Researcher: A tryptophan sits in an arginine-rich loop beside a helical surface of our target, a DUF7079 domain-containing protein from a plant metagenome. The binder is a nanobody.

Target sequence: MTPGRLKLWQALSTLFLDTEVGDDDFAYIARVIQETGYSVTDAQSILWGEVYPALVPNLLCVAGEWAGWSDEWLLAHLRVRGRKARRPWGFLAREMEKQWREVLGRLPPGYT

Starting nanobody: EVQLVESGGGLVQAGGSLRLSCVASGITLEDNLLAWYRQPPGNERDWVATIYQGVTFYADSVKGRFTVSRDNAKNTLYLQMNSLEPEDTATYYCWDHDNRIWGQGTLVTVSS

The two are predicted to dock like this:
């Protein structure tokens, strides 16, 4: 487990808060991707394989988390994967993909 | 038509074990993001465990006591529940994220 991965987990987790997610959040996430040095491919695999399966339950809650998760909580509940993961099928994943595209749009041109 | 049917619930003494089953029809579960939720009496439905592409995730309250797994040949999702406590009393539901479908639920009652 590296400090950069934990920072990326924290940034990506904001997409799952029970609040409105907007421009400031997308820019923040894009900034963290750049600061940590993850490629788009690796950050995307971390989103779909490590963050999404652990946090999508919060999108289903009536009164879900809106203040965020502690570092300790993320370390206890998320799992580092050895293999790349595909995006899940279905409506919820397609909606999250739209938000992910917003994050990608805030990366510098040519960032890979 | 996709249908999920839970079974294996019942009355058990504290410290005991149960294995819940969720049999799917009309779709294969192999690649789907699958989860167990539970609804304690008078409370909201809470996330319990998720399995996705070989990786499992657990709520704090069940970590170390519950194990989610699946048998692709039987198209069945399982929840092995060990060291049960009265606080585990709930109706347990399986959920297929990709198809956005819930089972009907199976009642687990843990007596002290």
């Amino acid at each position: 487990m590296t400090p950069g991965r934990l920072k990326l987990w924290q940034a990506l987790s904001t997409l799952f808060l029970d609040t409105e997610v907007g421009d400031d959040d997308f820019a923040y996430i894009a900034r963290v991707i750049q600061e940590t040095g993850y490629s788009v491919t690796d950050a995307q695999s971390i989103l779909w394989g490590e963050v999404y399966p652990a946090l999508v339950p919060n999108l289903l809650c009536v009164a879900g988390e809106w203040a965020g998760w502690s570092d300790e909580w993320l370390l206890a509940h998320l799992r580092v994967r050895g293999r790349k993961a595909r995006r899940p099928w279905g409506f919820l994943a397609r909606e999250m993909e739209k938000q992910w595209r917003e994050v990608l749009g805030r990366l510098p041109p040519g960032y890979t | 038509e996709v249908q999920l049917v839970e079974s294996g619930g019942g009355l058990v003494q504290a410290g005991g074990s149960l294995r819940l089953s969720c049999v799917a029809s009309g779709i294969t579960l192999e690649d789907n993001l699958l989860a167990w939720y539970r609804q304690p009496p008078g409370n909201e439905r809470d996330w319990v465990a998720t399995i996705y592409q070989g990786v499992t995730f657990y709520a704090d309250s069940v970590k170390g006591r519950f194990t989610v797994s699946r048998d692709n040949a039987k198209n069945t999702l399982y929840l092995q529940m060990n060291s049960l406590e009265p606080e585990d009393t709930a109706t347990y539901y399986c959920w297929d994220h990709d198809n956005r479908i819930w089972g009907q639920g199976t009642l687990v009652t843990v007596s002290s």

Modeller: That is target Trp89. The nanobody's CDR loops meet it, Arg86 and the helix around Pro53. Numbering runs sequentially along each chain, with no antibody scheme. All structures and binding effects here are computed predictions, not experimental findings.

Researcher: The first candidate is Y52W+Y58F, in CDR2. Binder Tyr52 lies against target Pro53 and Pro88 and hydrogen-bonds to Arg86's backbone, while binder Tyr58 grazes target His77. How does it compare with the start?

Modeller: It is predicted to bind more tightly and becomes the running best. Trp52 keeps both prolines and trades the bond for packing against Arg86, while Phe58 still grazes His77. Aromatic faces stack well on proline, and the larger ring may fill the space better, but neither mutation is isolated.

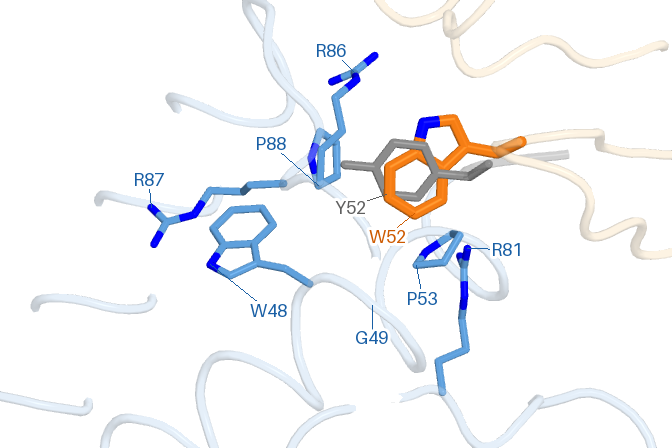
Y52W, with the old side chain gray, the new one orange, and target residues including Pro53, Arg86 and Pro88 blue. Dashes in these pictures mark polar contacts in a single prediction; a bond that most other predictions lack is treated as absent in the text.

Researcher: What is the net effect of W52Y+F57Y? It reverts the tryptophan lying on target Pro53, Arg86 and Pro88, and changes CDR2's Phe57, which rests on target Pro53 and Ala54.

Modeller: A large predicted loss. Binder Tyr52 regains its Arg86 bond, and Tyr57 adds contact with target Arg79. Giving up the broad tryptophan ring may be costly, though Tyr57 could share the blame.

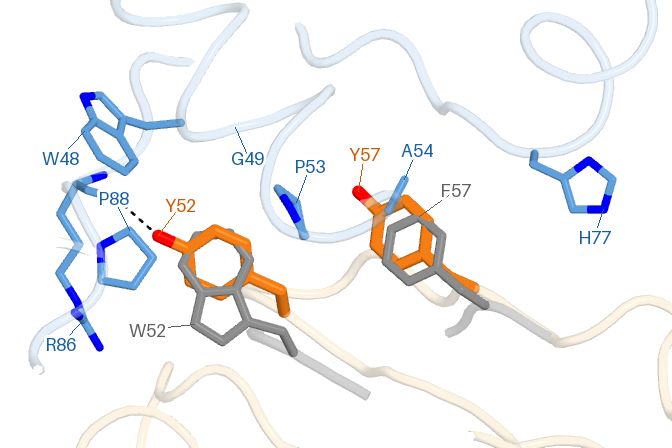
W52Y+F57Y near target Pro53, Ala54, Arg86 and Pro88.

Researcher: CDR2's Val55 leans on target Arg79 and Arg81. Does V55G impair binding?

Modeller: No, predicted binding improves, and the mutation is kept. Gly55 only brushes Arg81, but binder Trp52 gains hydrogen bonds to Arg81 and target Trp48's backbone. Removing a branched side chain may let the CDR2 turn settle.

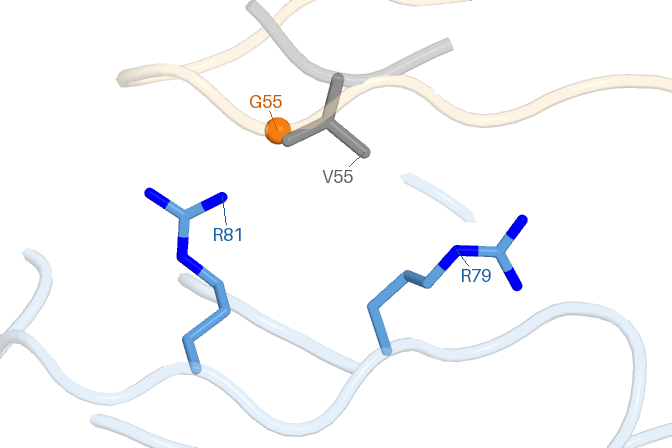
V55G beside target Arg79 and Arg81.

Researcher: What is your verdict on D31E+R100S? CDR1's Asp31 holds target Arg86 by a salt bridge and a backbone hydrogen bond, and CDR3's Arg100 touches target Phe91.

Modeller: Favourable; modelled binding rises, and both carry forward. Glu31 keeps both links, Ser100 has no steady partner, and binder His97 and Asp98 gain bonds to target Trp89's backbone. CDR3 may sit better, but neither mutation can take sole credit.

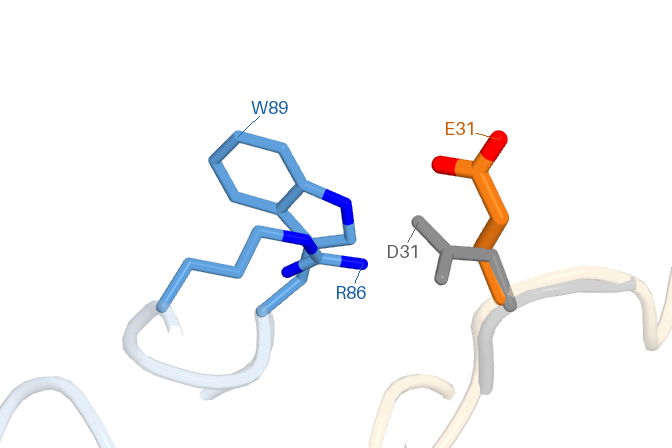
D31E with target Arg86 and Trp89.

Researcher: CDR1's Asn32 has no lasting contact with the target. How does N32Y compare with the running best?

Modeller: It is expected to bind far more weakly. Tyr32 reaches target Trp89, while binder Trp52 loses target Arg87. The added ring may nudge the target loop out of position.

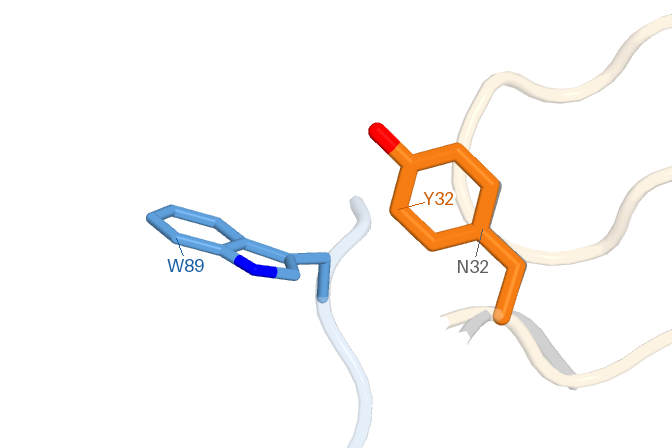
N32Y beside target Trp89.

Researcher: In CDR2, Thr50 skims target Pro53, and Phe57 covers target Pro53 and Ala54. What does T50I+F57Y do overall?

Modeller: It gives a net loss in predicted binding. Ile50 meets target Pro53 and Pro57, and Tyr57 adds target Arg79 and a bond to Gly49's backbone. However, binder Leu33 loses Pro53 and binder His97 loses its Trp89 bond, so the added bulk may displace better contacts.

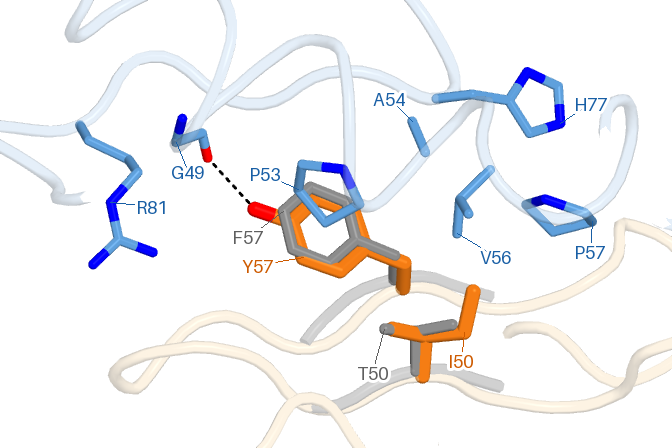
T50I+F57Y near target Gly49, Pro53, Ala54 and Pro57.

Researcher: CDR1's Leu33 nestles against target Tyr52 and Pro53. Does L33M hurt?

Modeller: No, computed binding is about the same, so leucine stays. Met33 keeps both contacts and reaches target Pro88. A flexible hydrophobic chain apparently fits without adding much.

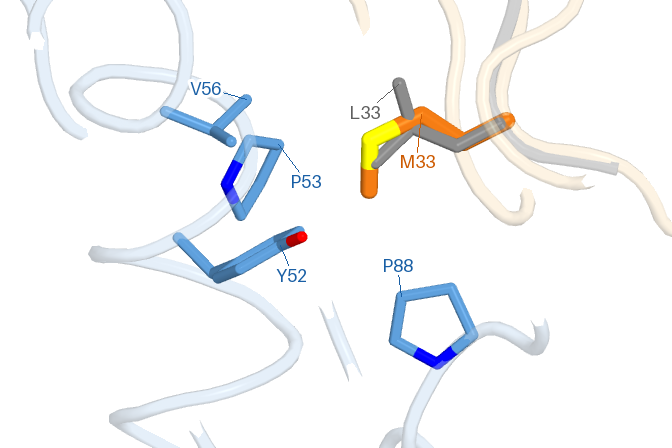
L33M among target Tyr52, Pro53 and Pro88.

Researcher: How would you judge N32R, back at the binder asparagine with no steady partner?

Modeller: Unfavourable; predicted binding falls. Arg32 hardly reaches target Trp89, and binder Asp98 loses its bond there. As with tyrosine, a larger side chain may disturb its neighbours.

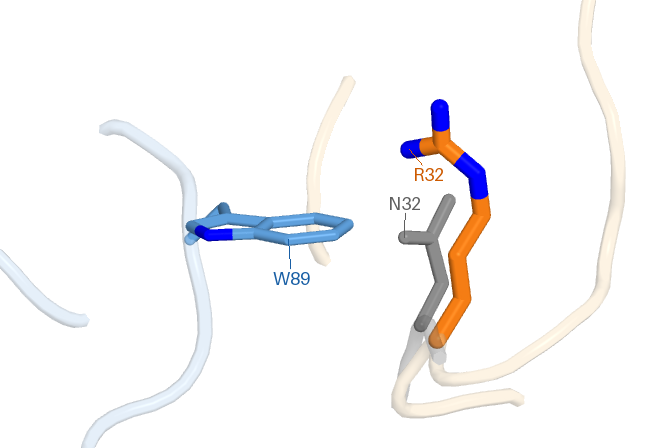
N32R next to target Trp89.

Researcher: L33Y+T56Q replaces the leucine on target Tyr52 and Pro53, plus CDR2's Thr56, whose backbone bonds to target Arg79. How does this candidate bind?

Modeller: Far more weakly than the running best, by prediction. No reliable pose emerges, so contacts cannot explain it. A rigid ring might crowd the helix, but Gln56 could also be responsible.

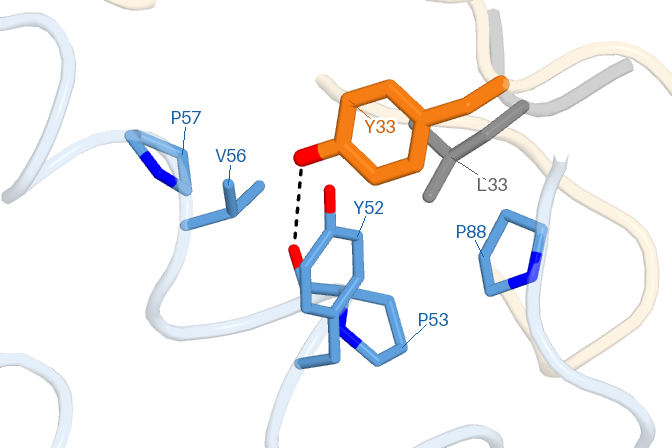
L33Y with target Tyr52, Pro53, Val56 and Pro88.

Researcher: CDR2's Gln53 bonds through its backbone to target Arg81 and Arg83, touches Ala85 and bonds to Arg86's backbone. Binder Gly55 brushes Arg81. What is the net effect of Q53H+G55V?

Modeller: A large loss in modelled binding. His53 makes only glancing contacts, Val55 meets target Arg79, and binder Glu31 and Trp52 lose hydrogen bonds. Valine has already fared worse than glycine, and losing glutamine's network probably adds to the damage.

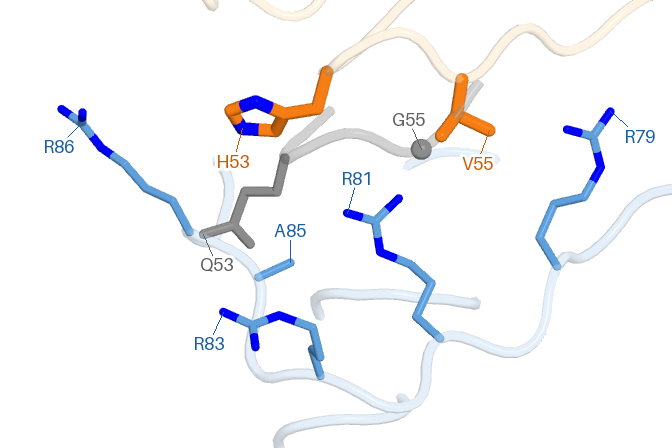
Q53H+G55V beside target Arg79, Arg81, Ala85 and Arg86.

Researcher: Binder Glu31 pairs with target Arg86, while CDR3's Asp98 rests on target Trp89 and bonds to its backbone. Does E31D+D98E impair binding?

Modeller: Yes, predicted binding is impaired. Asp31 keeps the Arg86 links, while Glu98 touches target Pro88 and Trp89 without the bond. Both charges are unchanged, which points to side-chain length.

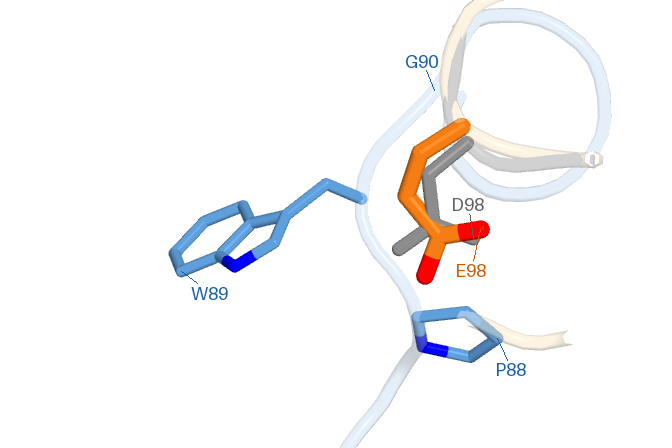
D98E near target Pro88, Trp89 and Gly90.

Researcher: And your verdict on D98E alone, changing only the aspartate that holds target Trp89?

Modeller: Strongly unfavourable; computed binding drops sharply. Glu98 still touches Trp89 but lacks the bond, probably because the extra methylene misplaces its carboxylate. The contacts don't explain why the paired version suffers less.

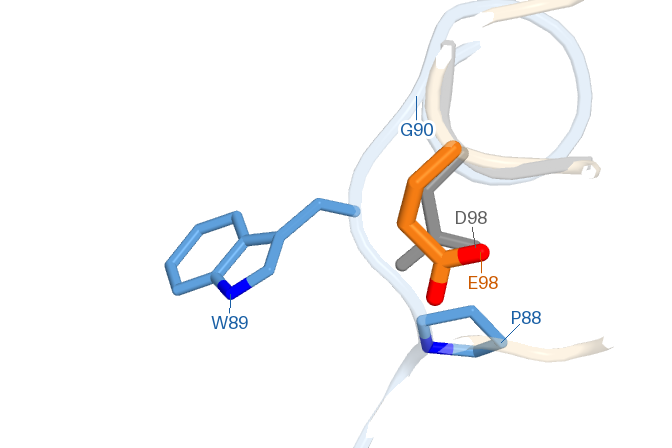
D98E with target Pro88, Trp89 and Gly90.

Researcher: Binder Trp52 bonds to target Trp48's backbone and spans target Pro53, Arg86, Arg87 and Pro88. CDR2's Gly54 skims target Arg81 and Arg83. How does W52D+G54S compare with the running best?

Modeller: It is predicted to bind far more weakly, with no dependable pose from which to read new contacts. A small, charged aspartate probably cannot replace the broad ring between helix and loop, although serine might also strain the CDR2 turn.

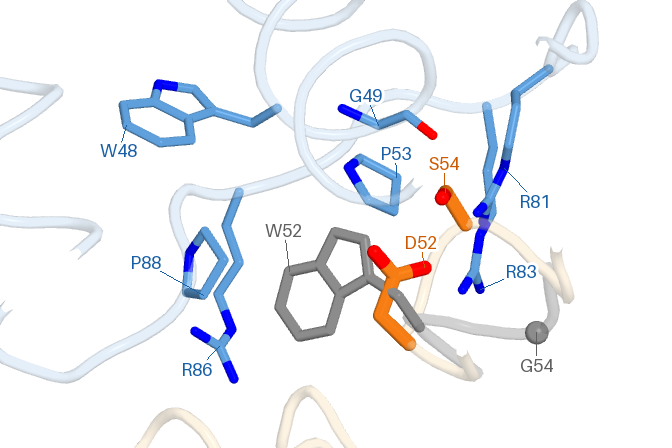
W52D+G54S laid onto the earlier design's pose, near target Trp48, Pro53, Arg81, Arg86 and Pro88.

Researcher: Binder Gly55 makes only faint contact with target Arg81. What is the net effect of G55S?

Modeller: A net gain in predicted binding, and this candidate becomes the running best. Ser55 also just brushes Arg81, and binder Trp52 loses its backbone bond to that residue, so the contacts leave this gain unexplained.

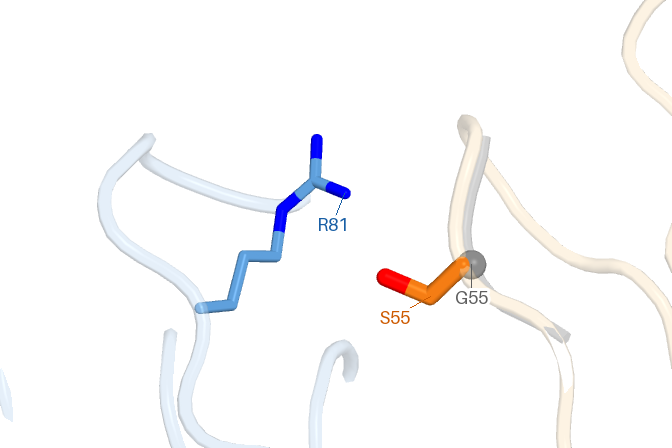
G55S beside target Arg81.

Researcher: CDR2's Phe57 now lies across target Pro53, Ala54 and Arg79. Does F57L impair binding?

Modeller: No, modelled binding is about level, and phenylalanine stays. Leu57 meets the same three residues, which suggests this patch needs a nonpolar surface more than an aromatic ring.

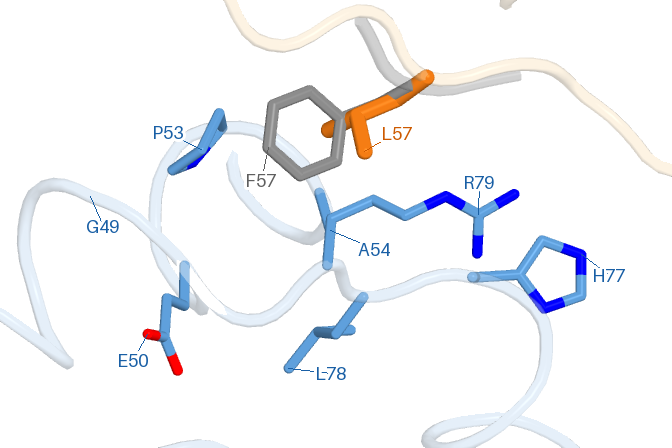
F57L with target Pro53, Ala54 and Arg79.

Researcher: Binder Leu33 now touches target Tyr52, Pro53 and Pro88, while binder Phe58 grazes target His77. What verdict would you give L33I+F58W?

Modeller: Very unfavourable; expected binding falls steeply. Trp58 gains packing and a backbone hydrogen bond with His77, but Ile33 loses Pro53, and binder Trp52 and Gln53 lose their bonds to target Trp48 and Arg81, respectively. Either isoleucine's branching near the backbone or the bigger ring could be shifting the nanobody.

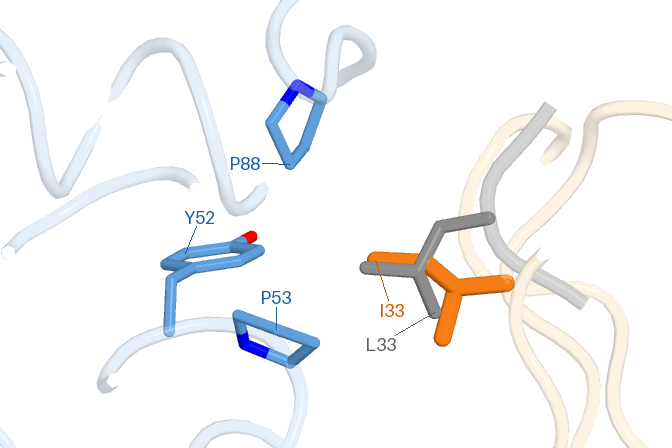
L33I among target Tyr52, Pro53 and Pro88.

Researcher: Q53F replaces the CDR2 glutamine that bonds to target Arg81 and Arg86 and rests on Ala85. How does it bind relative to the running best?

Modeller: Much more weakly, according to the prediction. Phe53 lies on target Lys84 and Ala85 but makes neither bond, and binder Trp52 loses its link to target Trp48. As with histidine, a ring seems a poor substitute for a flexible amide that can reach the target's backbone.

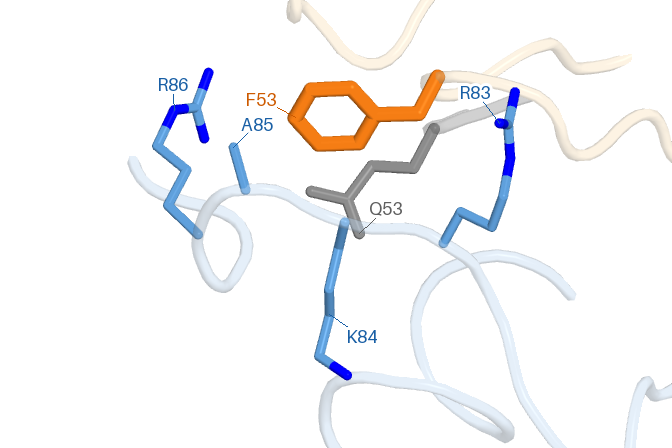
Q53F near target Lys84, Ala85 and Arg86, with the old binder laid onto the new pose.

Researcher: CDR3's His97 bonds to target Tyr52 and Trp89's backbone, and sits against target Tyr52, Pro88 and Leu92. Binder Thr50 just reaches target Pro53. What does T50Y+H97F do on balance?

Modeller: It brings a large loss in computed binding, and the pose is too uncertain to assign contacts. Phenylalanine lacks histidine's hydrogen-bonding nitrogens, and Tyr50 may crowd the helix, so either could be the cause.

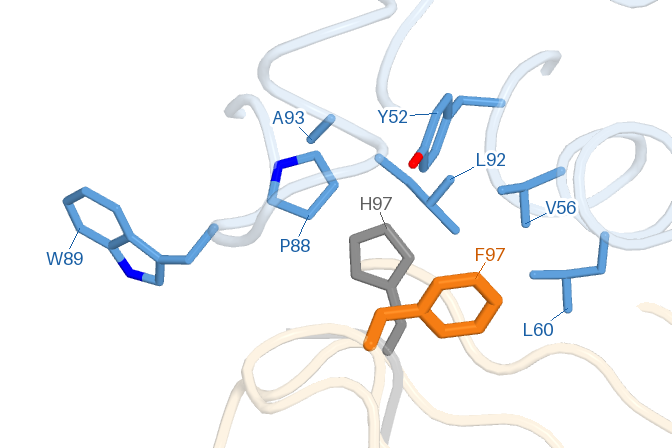
H97F laid onto the earlier design's pose, with target Tyr52, Pro88, Trp89 and Leu92.

Researcher: CDR3's Trp95 covers target Leu60 and Leu92, and binder Phe58 lightly touches target His77. Does F58H+W95L hurt?

Modeller: Yes, predicted binding is severely impaired. His58 still grazes His77, whereas Leu95 loses Leu92 and hardly reaches Leu60. Binder His97 also loses its bond to target Tyr52. Leucine may be too small to bridge this hydrophobic patch, though His58's share is unknown.

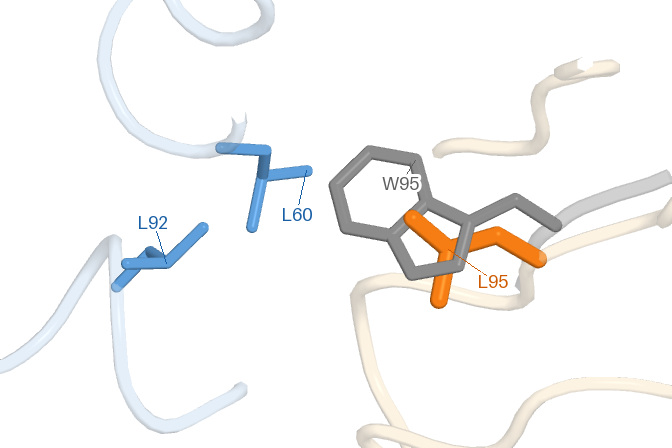
W95L beside target Leu60 and Leu92.

Researcher: Which design is best overall?

Modeller: The one carrying D31E+Y52W+V55S+Y58F+R100S relative to the start. It is predicted to bind far better than the starting nanobody, with a confidently modelled interface.

Final nanobody: EVQLVESGGGLVQAGGSLRLSCVASGITLEENLLAWYRQPPGNERDWVATIWQGSTFFADSVKGRFTVSRDNAKNTLYLQMNSLEPEDTATYYCWDHDNSIWGQGTLVTVSS

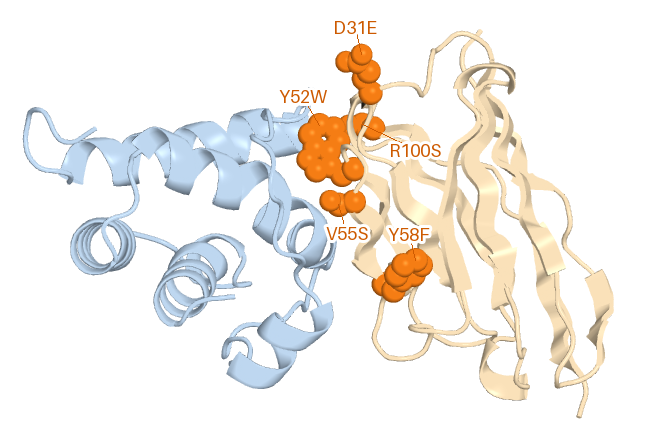
The whole final complex, with the target pale blue, the binder pale orange, and side chains that differ from the start as orange spheres.

Researcher: So what does this target want from a binder?

Modeller: The predictions favour a hydrophobic centre edged by well-placed hydrogen bonds. Binder Trp52 spans target Pro53 and the loop from Arg86 to Pro88, and binder Trp95 bridges target Leu60 and Leu92. Around target Pro53, leucine or methionine suits binder position 33, and phenylalanine or leucine suits 57.

On the polar side, they favour binder Gln53 and an acid at 31 for target Arg86, binder His97 for target Tyr52 and Trp89, and the short binder Asp98 for Trp89's backbone. Position 55 does best small, with serine ahead of glycine and valine.

They argue against bulky residues at 32, rings at 53 and glutamate at 98. Bulk at 50, tyrosine at 33 or 57, isoleucine at 33 and smaller replacements for either tryptophan also look unpromising, though that evidence comes only from paired mutations. Extra contacts tend not to pay when they cost the hydrogen bonds along the target's loop.